The target was a DUF6575 domain-containing protein from Bacteroidota, or possibly one domain of it, with this sequence: MKIFLSVLETLIWHDIPQLFLAKDSVGGLYLGLAVEHTDEFPRYITVAISPARLHQLRSAQIDLYSVFAHPEMGTWLQITALEDDRAVAEPISGLDKLPDQWLPTPGEFIPPQPLLRPEAFEAVKVASIAKEAGMNPSLLRQYLSGAKRPSPEQVRRVQEALHSVARRLLEVRFV

The starting binder was a nanobody (VHH) of 113 residues: QVQLVESGGGLVQPGRSLRLSCAASGYTSNIFIMAWYRQAPGKQRELVASIYSSGTTGYADSVKGRFTISRDNGKNTVYLQMNSLKPEDTAVYYCNVGRGSYWGQGTQVTVSS

Residues were numbered sequentially along each chain, without an antibody numbering scheme. The site on the target combined strand residues, including His14, Gln18 and Leu33 to Glu36, with loops carrying Asp15, Ile16, His37 and the stretch around Thr105 to Pro111. It therefore offered nonpolar surface, polar and acidic side chains, and exposed backbone. Nothing was measured experimentally; all structures and binding effects were computational predictions. Each mutant was made from, and compared with, the best design so far, called the template.

The predicted affinity of the N96E mutant came out far behind that of the starting design, which remained the template. Asn96, in the binder's CDR3, had formed a hydrogen bond with target His14. Glutamate can also accept a hydrogen bond, but it is longer and carries a negative charge, either of which may have suited this position poorly. The mutant could not be placed reliably on the target, so its own contacts were unknown.

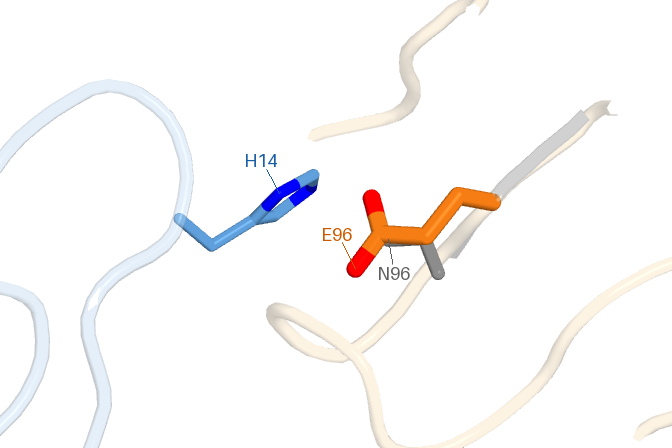
N96E beside target His14, overlaid on the template's pose, with the old side chain in gray, the new one in orange and target residues in blue. Only one of the repeated predictions is pictured each time, with dashes for its possible hydrogen bonds; the text goes by what most predictions agree on, which may be fewer bonds.

Once N30D+G98K was introduced, the nanobody became a much weaker binder in the prediction, and neither change was kept. Asn30 in CDR1 had only grazed target Thr105, and Gly98 in CDR3 had lain at the edge of target Glu108. A lysine near a glutamate might seem attractive, but replacing glycine adds bulk and restricts the backbone, while the aspartate brought a negative charge toward an acidic site. No dependable complex emerged, and the effects of the two changes could not be separated.

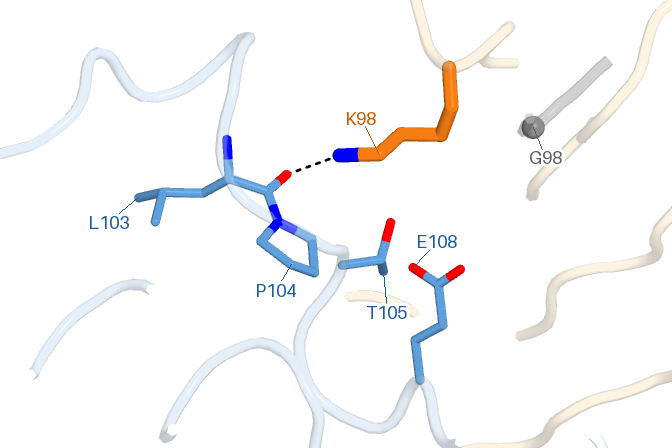
G98K with target Leu103, Pro104, Thr105 and Glu108.

N96L was predicted to be strongly unfavorable for binding and was discarded. Leucine is only a little larger than asparagine, but it has no polar group with which to keep the hydrogen bond to target His14, and the binding mode became uncertain. Since a charged and a nonpolar replacement had both fared badly, charge alone could not account for the sensitivity of this position. Their shared extra bulk was one possible cause.

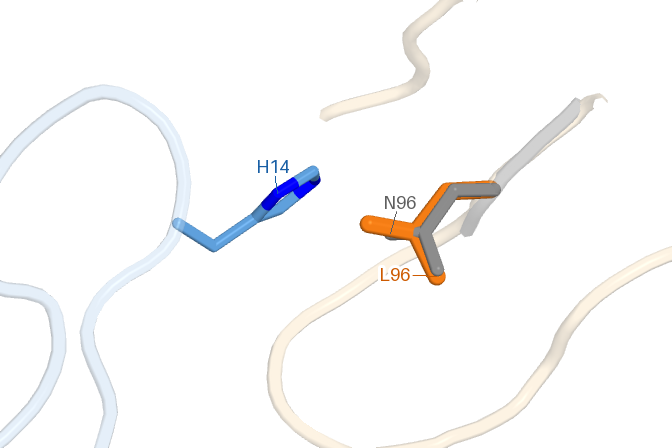
N96L beside target His14, overlaid on the template's pose.

T56I+G100L was evaluated next, and the computed effect on binding was highly unfavorable, leaving the template unchanged. Thr56 in CDR2 had rested against target His37 and formed a hydrogen bond with its backbone. Isoleucine retains the branched shape of threonine but lacks its hydroxyl. Gly100 in CDR3 had lightly brushed target His14 and Pro111, where a leucine may not have had room. Either change could have been responsible, and the modelled complex was too uncertain to show which.

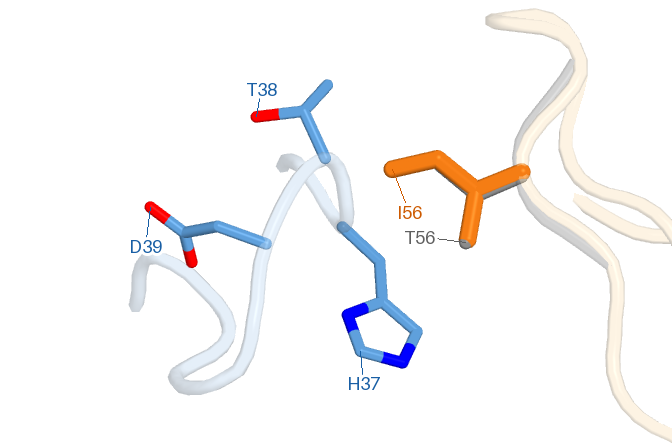
T56I with target His37, Thr38 and Asp39, overlaid on the template's pose.

The I33L+S54A mutant was expected to bind far less avidly than the template and was set aside. Ile33 in CDR1 had packed against target His14, while Ser54 in CDR2 had made a hydrogen bond to the backbone of target His37. Both changes were chemically modest, yet leucine moves the branch point of the side chain and alanine removes the hydroxyl. With no trustworthy pose for the mutant, the loss could not be assigned to shape or to hydrogen bonding.

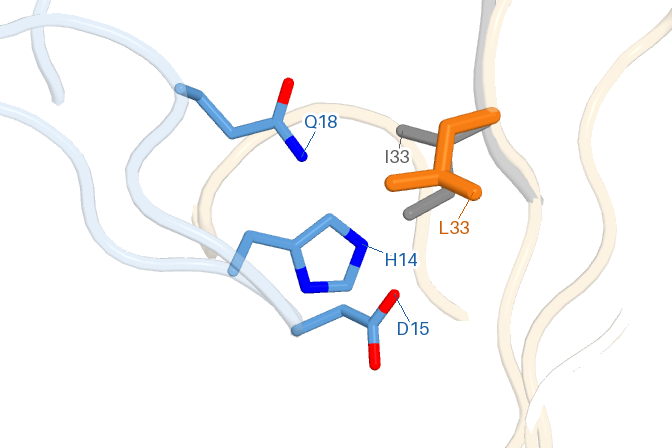
I33L with target His14, Asp15 and Gln18, overlaid on the template's pose.

Set against the template, the F32L mutant fell far behind in predicted affinity and was dropped. Phe32 in CDR1 had lain across target Ala34, Val35 and Glu36. Leucine preserved the hydrophobic character, but the mutant had no well-defined position on the target. Because this was a single change, it suggested that the broad, flat ring covered the strand in a way that a smaller, branched side chain could not.

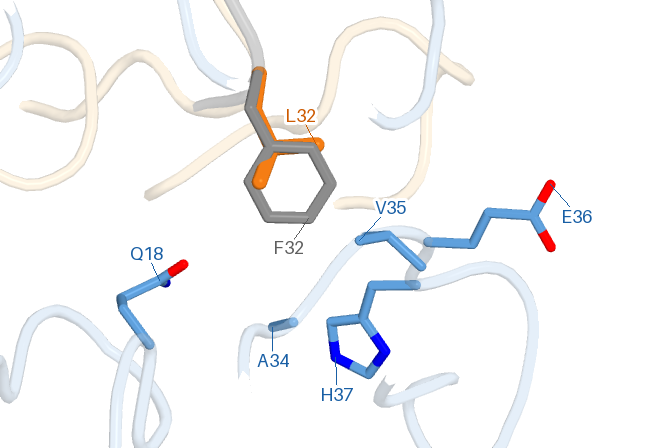
F32L with target Gln18 and Ala34 to His37, overlaid on the template's pose.

With S50G, the nanobody was predicted to become a much weaker binder, and the serine was retained. Ser50 in CDR2 had both contacted target Asp15 and formed a hydrogen bond with it. Glycine offers neither interaction and makes the backbone more flexible. No reliable complex was obtained, but a plausible reading was that the carboxylate of Asp15 needed a polar partner to offset the water it lost on binding.

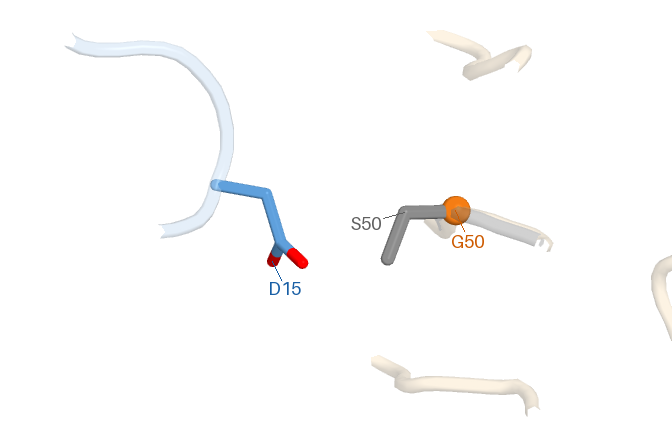
S50G beside target Asp15, overlaid on the template's pose.

Y27M+N96T was strongly favorable for predicted binding, and this mutant became the new template. In CDR1, Met27 packed against target Thr105, as Tyr27 had done. In CDR3, Thr96 gave up the hydrogen bond that asparagine had made with target His14 and kept only a marginal contact. These contacts did not explain the gain, and neither change could be credited alone. The result did show that the hydrogen bond from position 96 was dispensable in this background. Taken with the glutamate and leucine mutants, it suggested that the position suited a compact, uncharged polar residue. Threonine's preference for β-strands, or the flexibility of methionine, may also have helped.

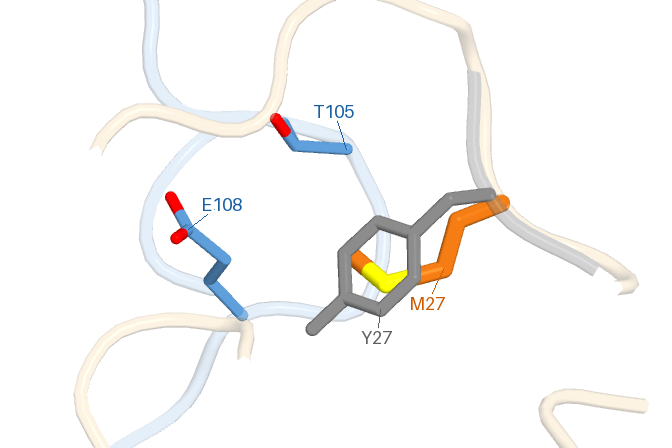
Y27M with target Thr105 and Glu108.

Y52F was then assessed on this template, and the prediction for binding was markedly unfavorable, so the tyrosine stayed. Tyr52 in CDR2 had packed against target Asp15, Ile16 and His37 and formed a hydrogen bond with Asp15. Phenylalanine differs only in lacking the hydroxyl, yet the mutant could no longer be positioned with confidence. Together with S50G, this pointed to hydrogen bonding with Asp15 as a central feature of the interface.

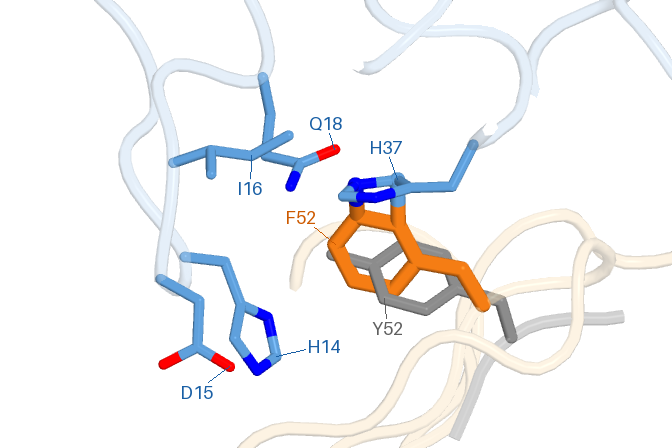
Y52F with target His14, Asp15, Ile16, Gln18 and His37.

The S29K mutant was expected to bind more avidly than the template and replaced it, carrying Met27 and Thr96 forward. Neither serine nor lysine at this CDR1 position made a persistent contact with the target, although a contact appeared elsewhere, between framework Gln44 of the binder and target Pro118. The improvement thus had no direct structural explanation. A positive charge may have complemented the acidic surface from a distance, but no salt bridge to the lysine was seen.

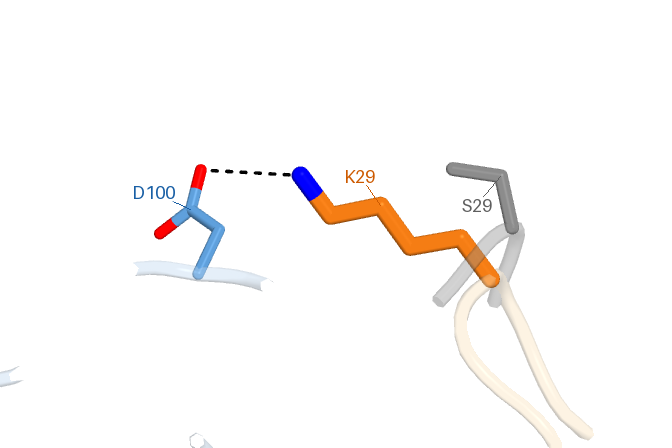
S29K with target Asp100.

In predicted affinity, the R99V mutant trailed the template by a wide margin and was rejected. Arg99 in CDR3 had packed against target Gln18 and Leu33, formed hydrogen bonds with Gln18 and the backbone of Ala34, and made a salt bridge with Glu108. Its long chain and charged tip thereby linked the strands of the site to the neighboring loop. Valine has neither the reach nor the polarity for this role, which probably explained why no convincing binding mode remained.

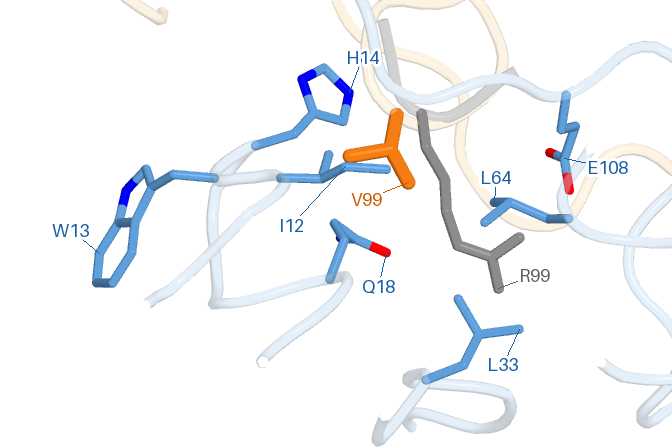
R99V with target residues including His14, Gln18, Leu33 and Glu108, overlaid on the template's pose.

Introducing F32L+Y52W made the nanobody a far weaker binder by computation, and the template was kept. Phe32 had covered target Ala34 to His37 in this template, whereas Leu32 reached only Val35. Trp52 now lay along that same stretch, but it lost the hydrogen bond to target Asp15 and the packing against Asp15 and Ile16 that tyrosine had provided. The binder's Asn30 also lost a hydrogen bond that it had by then formed with the backbone of target Asp100. The tryptophan thus appeared to take over surface vacated by the phenylalanine without rescuing predicted binding. F32L had already been harmful alone, so the share due to Y52W was uncertain.

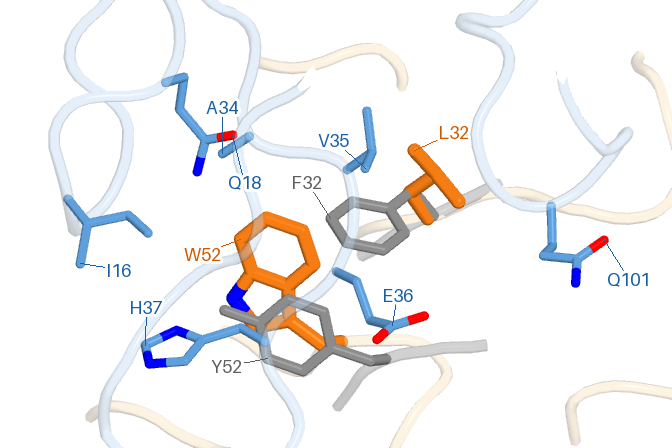
F32L+Y52W with target residues including Ile16 and Ala34 to His37.

M27Y+I33L was highly unfavorable for modelled binding and was not adopted. It restored the original tyrosine where Met27 had packed against target Thr105, and again altered the isoleucine lying against target His14. The resulting complex was too poorly defined to interpret. I33L had now appeared in two much poorer mutants, which cast suspicion on it, but it had a partner each time. For the same reason, this result did not establish that methionine was responsible for the earlier gain.

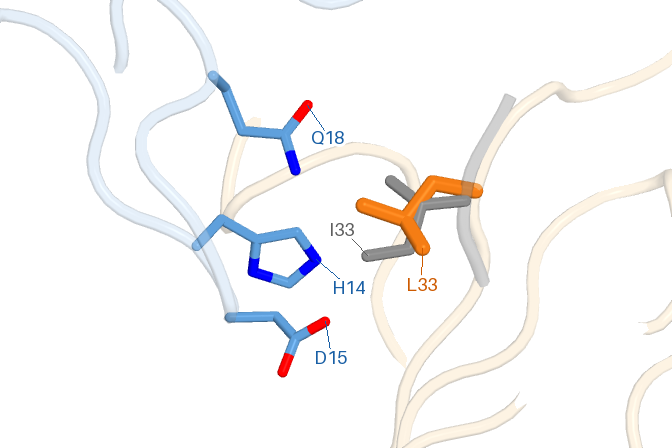
I33L with target His14, Asp15 and Gln18, overlaid on the template's pose.

When T56S+S101G was evaluated, the predicted effect on binding was strongly unfavorable, and both changes were abandoned. Thr56 had formed a hydrogen bond with the backbone of target His37 and packed against His37 and Thr38. Serine keeps the hydroxyl but loses the methyl group. Ser101 in CDR3 had made a hydrogen bond to the backbone of target Phe109, which a glycine, lacking the hydroxyl, could not reproduce. Reduced packing, a missing bond or a looser loop may have contributed, but no reliable pose was available to distinguish them.

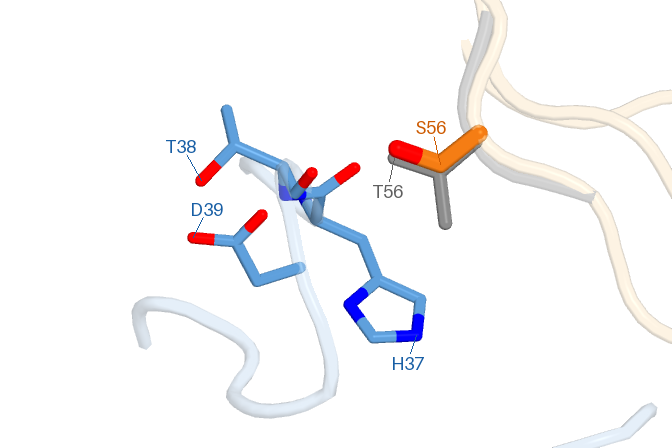
T56S with target His37, Thr38 and Asp39, overlaid on the template's pose.

The G100F mutant was predicted to bind much less avidly than the template, and the glycine was retained. Gly100 had made only glancing contact with target His14 and Pro111. Phe100 did pack against Pro111, but the nanobody shifted on the target. The binder lost the hydrogen bonds from Arg99 to target Gln18 and from Asn30 to the backbone of target Asp100, as well as the contact of Gln44 with target Pro118. The ring apparently could not be accommodated without disturbing the wider interface, an interpretation also consistent with the earlier mutant containing G100L.

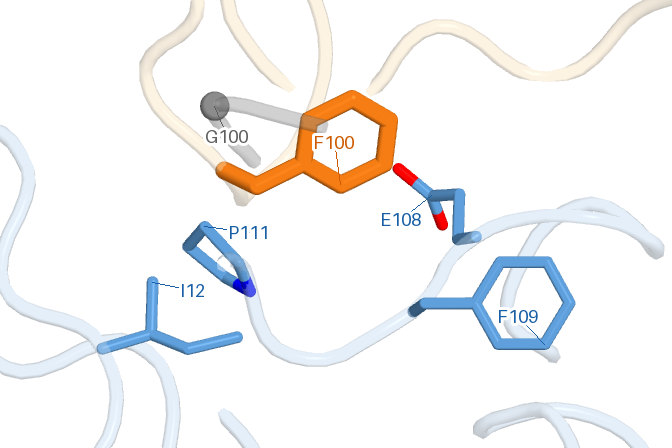
G100F with target Ile12, Glu108, Phe109 and Pro111.

The best design overall was Y27M+S29K+N96T, which had a confidently modelled interface and was predicted to bind far better than the starting nanobody. Its sequence was: QVQLVESGGGLVQPGRSLRLSCAASGMTKNIFIMAWYRQAPGKQRELVASIYSSGTTGYADSVKGRFTISRDNGKNTVYLQMNSLKPEDTAVYYCTVGRGSYWGQGTQVTVSS

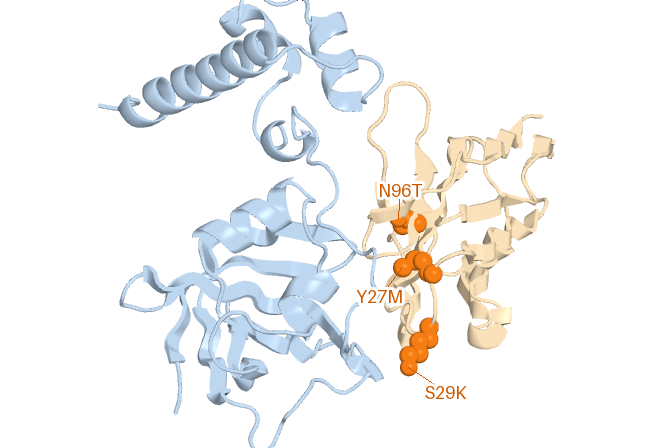
The whole final complex, with the target in pale blue, the binder in pale orange and the side chains that differ from the start as orange spheres.

For this target, the predictions favored an interface built on binder Arg99 reaching target Gln18, Ala34 and Glu108, the hydroxyls of binder Ser50 and Tyr52 bonding to target Asp15, and the ring of binder Phe32 covering target Ala34 to His37. Binder Ile33 and Tyr37 lay against target His14, while binder Asn30, Ser54, Thr56, Ser101 and Tyr102 supplied hydrogen bonds to the target backbone, although none of these was tested alone. The gains came with methionine at binder position 27 paired with a compact polar threonine at 96, and with lysine at the noncontacting position 29. The predictions argued against glutamate or leucine at 96, bulk at 100, a smaller aliphatic residue at 32 or 99, and removal of either hydroxyl facing target Asp15.